# Reading an antibody interface with a glutaredoxin-like protein

The target is a glutaredoxin-like protein: MSNHVTLYTTTWCPFCQRLTKALDRTNTPYTNIDVEQDLDAAAWVESVNDGNRVVPTVKYSDGTHATNPPASEVRRKLEELSS

The starting binder is an antibody Fv, numbered sequentially along each chain: VH: DVQLQESGPSLVKPSQTLSLTCSVTGDSVSRDDWSWIRKFPGNRLEYMGYVNDKGNAAYNPSLKSRISITRDTSKNQYYLDLNSVTTEDTATYYCANYPLEYWGQGTLVTVSA VL: DIVLTQSPATLSVTPGNSVSLSCRASQSILNYLHWYQQKSHESPRLLIKFAFLPESGIPSRFSGSGSGTDFTLSINSVETEDFGMYFCQQGKPPVPTFGGGTKLEIK

Folding the sequences together gives this model.
Amino acid sequence: MSNHVTLYTTTWCPFCQRLTKALDRTNTPYTNIDVEQDLDAAAWVESVNDGNRVVPTVKYSDGTHATNPPASEVRRKLEELSS
Amino acid sequence: DVQLQESGPSLVKPSQTLSLTCSVTGDSVSRDDWSWIRKFPGNRLEYMGYVNDKGNAAYNPSLKSRISITRDTSKNQYYLDLNSVTTEDTATYYCANYPLEYWGQGTLVTVSA
Amino acid sequence: DIVLTQSPATLSVTPGNSVSLSCRASQSILNYLHWYQQKSHESPRLLIKFAFLPESGIPSRFSGSGSGTDFTLSINSVETEDFGMYFCQQGKPPVPTFGGGTKLEIK
């Protein structure tokens, strides 16, 4: 299993929970980072969102990212990265 | 598109149980978390609680002794039961998804003798 | 637990003018504040997520700003369809809470 997808989340954010539940239902692999426990992760999230700590933010293994994406976008991107 | 529709009585007597149904179309109740919210006269909104994708519920502490939120995945519905109502429970009741992105139309429930 | 205080309670405006609506949190909620619009006889509509991020389909005249405890919803060039109630909402544990609302009405 490769880690093409990293989610930057908080444990209590309902948008984060909705995304992780949708990915879990389809067995979509991801690494999860809690931005409240990792200041460097929080800083990166802010750097790609005009200084705002928006969660969920997704980072892909090709260096691209997506802010608050739907699960279908994450799955499509993972398929591209896994080919 | 996801649509939610509240149904139930518009008038309930004090001390009775208020029971409402939310019918969900365009998504499966088993795939998401689902909320109840109410709006009092005077426009104050109160989050009541949710039922999650595994059927477990969490409630606003102010309602915890009186509230139950359940679901029936075969009917694609979820429910609110609020026990021992008083006139202070008169409100418009909304169902919504947990992040509160899409809401039902709301149903006014009046608690009166 | 977290109290959201909205001001003013009522804001009268002539269409075409710009307004700002305030929401203040009793403790820091970082960027985790959301704005809703509710017109007469309608359900609430999500406008702005995370203090600044517009929901899909929201007109560009709506914008949000702020972090920590002080938040603002701005409406550039108010249109007649914008009149109604505006609520802020925060989602930090133990439960989501809402502000008391601001009524935007025609002057």

The site has a hydrophobic patch, formed by target Trp12, Cys13, Pro14, Phe15, Val54 and Val55, which meets the light chain and CDR-H3. Target Asn52 and Arg53 offer hydrogen bonds from a loop, while the helical residues Arg18, Lys21 and Arg25 present positive charges to the heavy chain.

Every structure and outcome here is computed rather than measured, with effects derived by comparing predicted interfaces. Each edit is made on the incumbent, the best design so far.

## Light-chain N31S

Does N31S reduce affinity for the target? No, predicted affinity rises sharply, and this design becomes the incumbent.

In CDR-L1, Asn31 hydrogen-bonds to target Asn52 and the backbone of Arg53. Serine gives up the backbone bond but both bonds to and nestles against Asn52. Elsewhere, light-chain Lys49 gains a hydrogen bond to target Asn68, and light-chain Phe50 loses touch with target Cys13. The shorter side chain may let the loops fit together better.

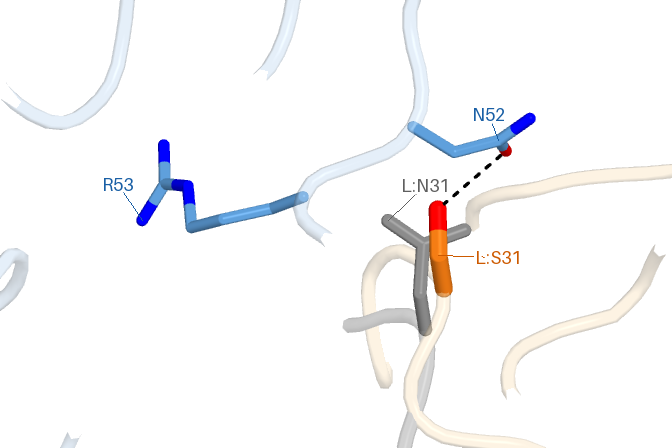
Light-chain N31S, with the old side chain in gray, the new in orange, and target Asn52 and Arg53 in blue. Throughout, dashed lines are the polar contacts of just the one model drawn; only those that persist from model to model count as bonds in the text.

## Light-chain A51L

Do we keep or toss A51L? Either would do: predicted binding is about the same, so the incumbent stays.

Ala51 in CDR-L2 has no consistent contact with the target, and leucine only grazes target Asn52. The bond from light-chain Lys49 to target Asn68 disappears. The added bulk seems to find little to hold.

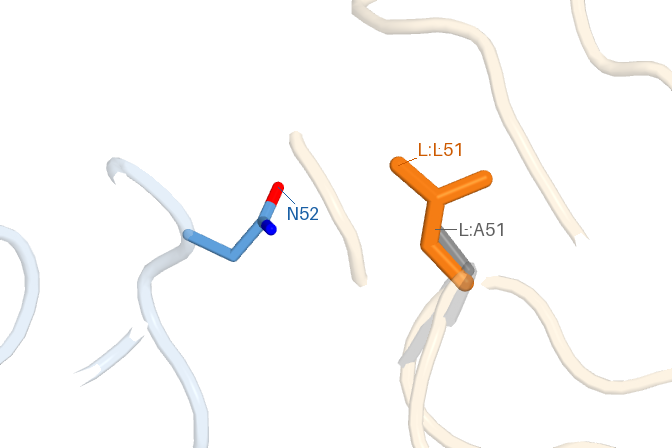
Light-chain A51L beside target Asn52.

## Light-chain L53S

Is L53S harmful or helpful to the complex? It is predicted to be very harmful, and we drop it.

Leu53 in CDR-L2 rests against target Asn68. With serine, the binder cannot be placed reliably, so there are no new contacts to interpret. Leucine's bulk may support this part of the interface.

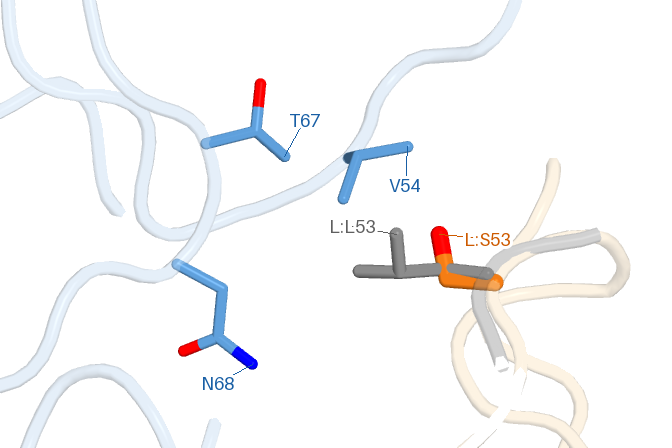
Light-chain L53S with target Val54, Thr67 and Asn68.

## Light-chain Y32H

How does the Y32H design compare with the incumbent? It falls short in predicted affinity, so tyrosine stays.

Tyr32 in CDR-L1 lies against target Trp12. Histidine keeps that contact and adds target Val55, while light-chain Lys49 loses its bond to target Asn68. Perhaps the smaller, more polar ring is a poorer partner for tryptophan.

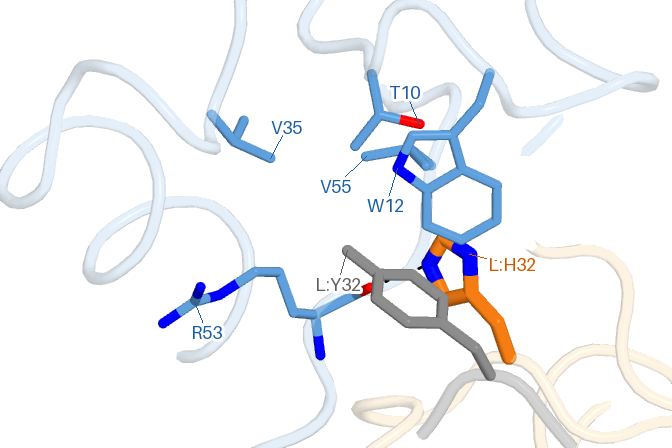
Light-chain Y32H near target Trp12, Arg53 and Val55.

## Heavy-chain P99S

How would you summarise the consequence of P99S? Predicted binding is enhanced, and the edit carries forward.

Both proline and serine at this CDR-H3 position touch target Pro14 and Phe15. The gains lie elsewhere: light-chain Leu30 meets target Arg53, and light-chain Phe50 recovers target Cys13. Releasing proline's backbone constraint may let the binder settle more snugly.

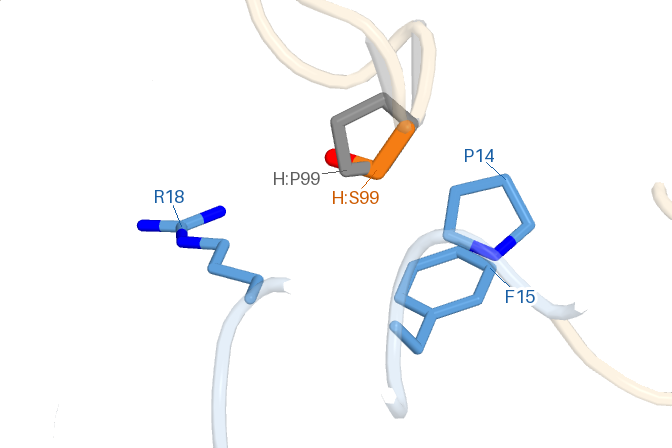
Heavy-chain P99S with target Pro14, Phe15 and Arg18.

## Heavy-chain Y98H

Is Y98H expected to increase affinity? Yes, an increase is expected, giving us a new incumbent.

Tyr98 in CDR-H3 leans on target Pro14, and histidine does the same. Aromatic rings often pair well with proline, and a smaller one may fit more comfortably here, but the unchanged contacts do not explain the gain.

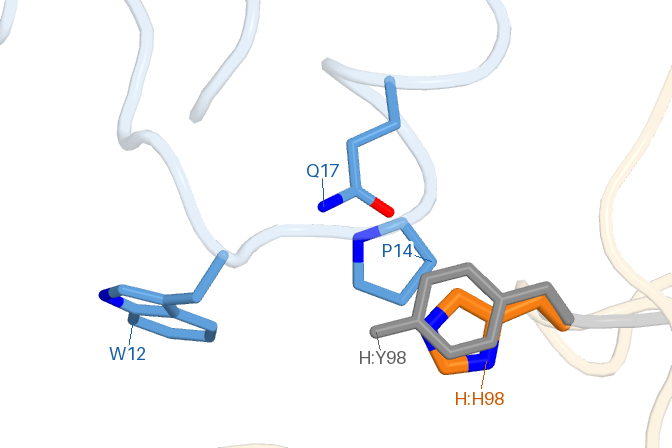
Heavy-chain Y98H with target Trp12, Pro14 and Gln17.

## Light-chain F50L

Does F50L reduce affinity? Yes, predicted affinity falls steeply, and the edit is discarded.

Phe50 in CDR-L2 spans target Cys13, Phe15, Val54 and Val55, whereas leucine reaches only Val54. Light-chain Tyr32 and His34 pick up target Val55 and Phe15, respectively. However, heavy-chain Asp32 loses its salt bridge to target Arg18, and light-chain Ser31 its packing against target Asn52. Leucine apparently cannot cover the patch as a flat ring does.

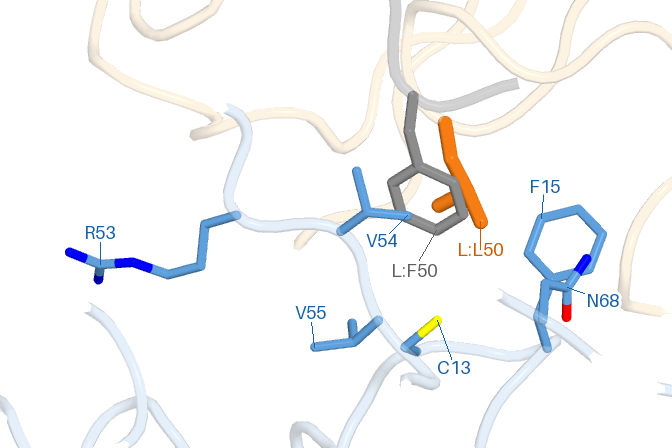
Light-chain F50L among target Cys13, Phe15, Val54 and Val55.

## Heavy-chain E101I

Is E101I one to keep or to toss? It could go either way, since modelled binding hardly moves. The incumbent stands.

In the incumbent, Glu101 of CDR-H3 sits against target Phe15, and isoleucine preserves that contact. This suggests that the negative charge is dispensable and that extra hydrophobicity adds little.

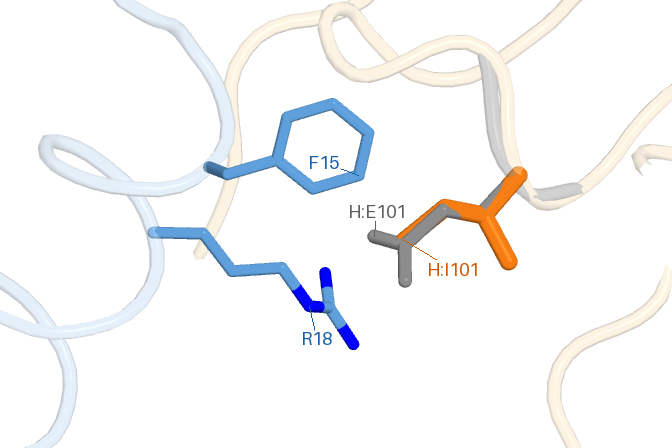
Heavy-chain E101I beside target Phe15 and Arg18.

## Light-chain F50H

Does F50H help or harm the complex? The prediction is severe harm, so phenylalanine remains.

Histidine retains target Val54 and Val55 and adds a hydrogen bond to the Val55 backbone, but loses Cys13 and Phe15. The polar bond seems a poor exchange for that hydrophobic coverage.

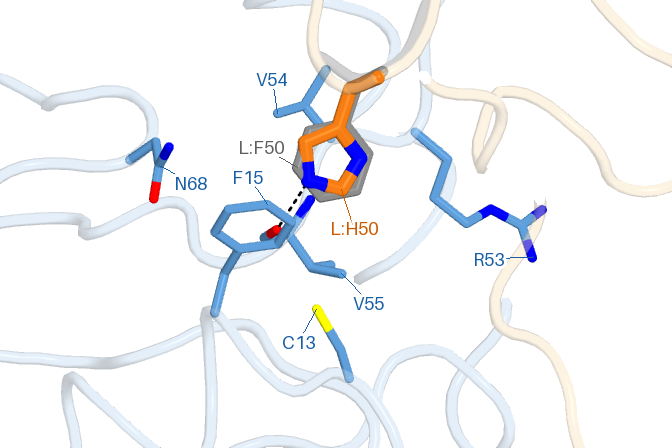
Light-chain F50H among target Cys13, Phe15, Val54 and Val55.

## Light-chain F52L

Where does the F52L design stand against the incumbent? It matches it closely in predicted affinity and is not adopted.

Phe52 in CDR-L2 touches target Asn49, Asn52 and Val54; leucine keeps only Asn52. Light-chain Ser31 shifts its hydrogen bond from target Asn52 to the Arg53 backbone, while a backbone hydrogen bond forms between light-chain Phe50 and target Asn52. The ring's contacts appear to be replaceable.

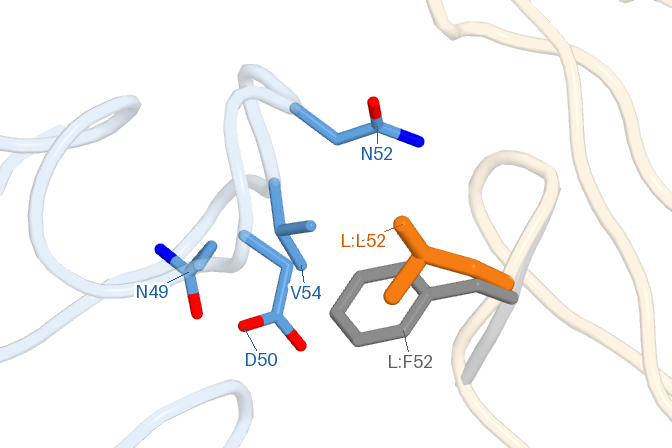
Light-chain F52L with target Asn49, Asp50, Asn52 and Val54.

## Light-chain F50M

What, in brief, does F50M do to binding? It reduces it in the prediction, and we set the edit aside.

Methionine holds target Val54 and Val55 but misses Cys13 and Phe15, which phenylalanine reaches. Hydrophobic character alone seems insufficient without the ring's shape.

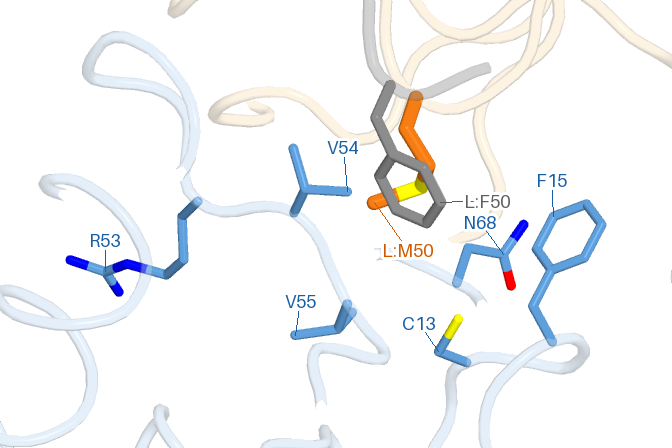
Light-chain F50M among target Cys13, Phe15, Val54 and Val55.

## Heavy-chain D32P

Should we expect D32P to increase affinity? No, a large decrease is expected, and aspartate stays.

Asp32 in CDR-H1 forms a salt bridge with target Arg18, while proline makes no lasting contact. Losing the charge pair is a likely cause, although proline could also distort the loop.

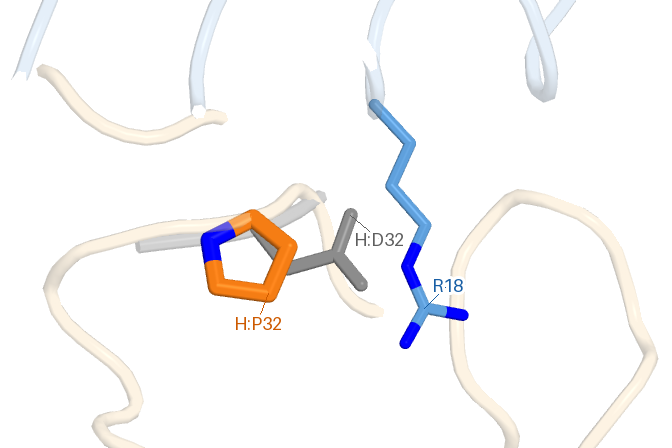
Heavy-chain D32P beside target Arg18.

## Light-chain Y32I

Does Y32I weaken binding? Yes, computed affinity drops greatly, so the incumbent is unchanged.

Isoleucine touches target Trp12 just as tyrosine does, so the contacts alone do not account for the loss. Taken with the histidine design, this suggests that tryptophan favors a broad aromatic partner over a small ring or a branched chain.

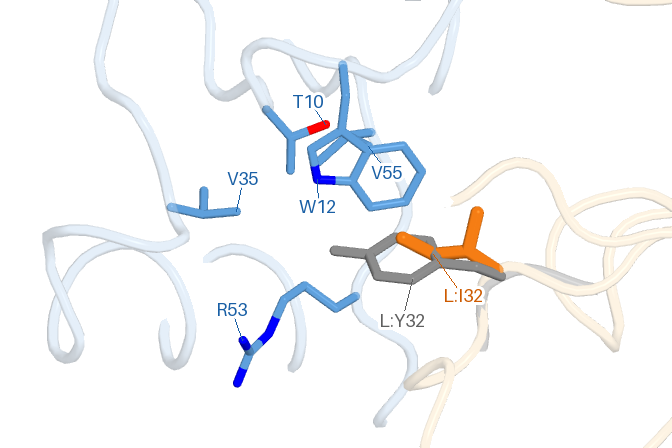
Light-chain Y32I near target Trp12, Arg53 and Val55.

## Light-chain F52A

Would you keep or toss F52A? Keep it: predicted binding improves, and this design takes over as the incumbent.

Phenylalanine's contacts with target Asn49, Asn52 and Val54 shrink to a faint brush against Asn52, which does not itself explain a gain. Since leucine is neutral here, bulk beside this polar loop may carry a cost that only a much smaller residue relieves.

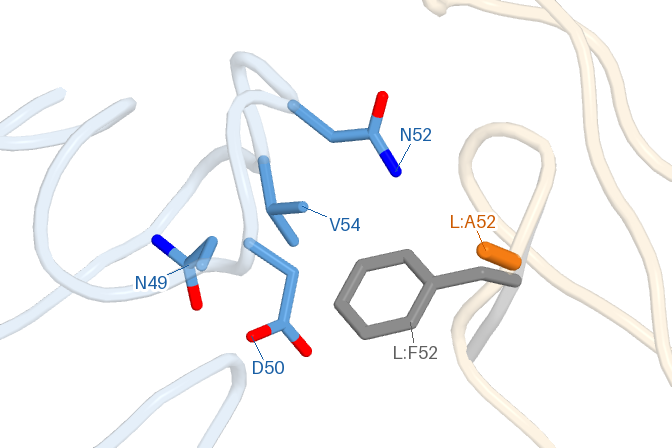
Light-chain F52A with target Asn49, Asp50, Asn52 and Val54.

## Light-chain F50M with Ala52 in place

Is F50M harmful or helpful in this new setting? It is predicted to be very harmful, and we leave it out.

Methionine now reaches target Phe15 as well as Val54 and Val55, but still lacks phenylalanine's contact with Cys13. Light-chain His34 gains target Phe15, while light-chain Tyr32 loses target Arg53. A flexible chain may touch most of the same residues without filling the space between them.

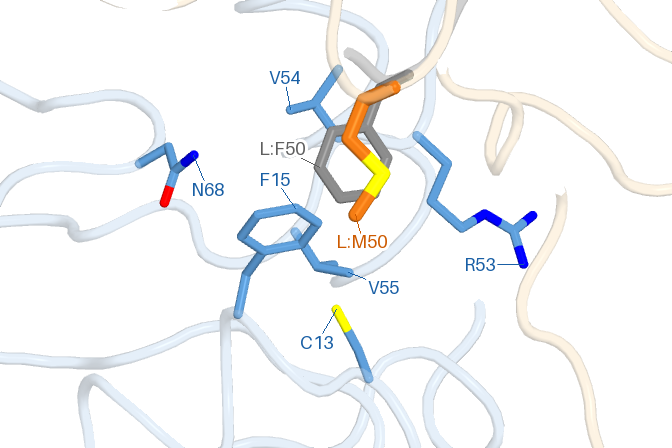
Light-chain F50M in the Ala52 design, among target Cys13, Phe15, Val54 and Val55.

## What does this target want from a binder?

The best design combines light-chain N31S/F52A with heavy-chain Y98H/P99S: VH: DVQLQESGPSLVKPSQTLSLTCSVTGDSVSRDDWSWIRKFPGNRLEYMGYVNDKGNAAYNPSLKSRISITRDTSKNQYYLDLNSVTTEDTATYYCANHSLEYWGQGTLVTVSA VL: DIVLTQSPATLSVTPGNSVSLSCRASQSILSYLHWYQQKSHESPRLLIKFAALPESGIPSRFSGSGSGTDFTLSINSVETEDFGMYFCQQGKPPVPTFGGGTKLEIK

Its interface is modelled with confidence, and its predicted binding is far better than that of the starting design.

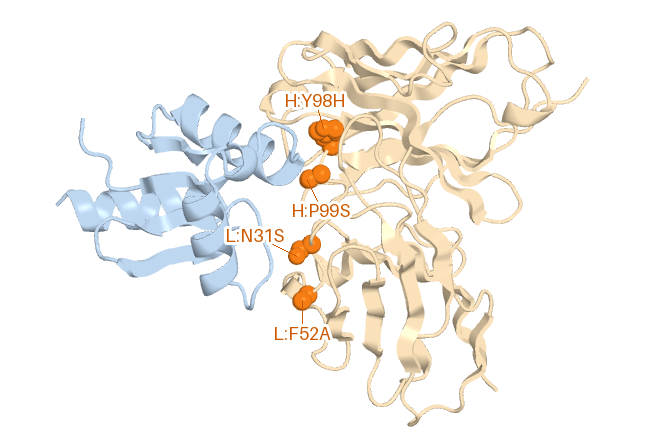
The final complex, with the target in pale blue, the binder in pale orange and the side chains that differ from the start as orange spheres.

The predictions favor broad aromatic rings on the hydrophobic patch: light-chain Phe50 across target Cys13, Phe15, Val54 and Val55, and light-chain Tyr32 against target Trp12. They also favor retaining leucine at light-chain position 53.

Opposite the target's positive charges, they favor acidic heavy-chain Asp32 paired with target Arg18. Heavy-chain Asp33 and Asp53 form salt bridges with target Lys21, though no edit tests their importance.

Beside target Asn52, small residues fare best: serine at light-chain position 31 and alanine at 52. Near target Pro14, heavy-chain His98 and Ser99 are preferred to tyrosine and proline.

Extra hydrophobicity at light-chain position 51 or heavy-chain position 101 brings no predicted benefit. The predictions argue against trading light-chain Phe50 or Tyr32 for smaller rings or nonaromatic chains, shrinking light-chain Leu53 to serine, or replacing heavy-chain Asp32 with proline.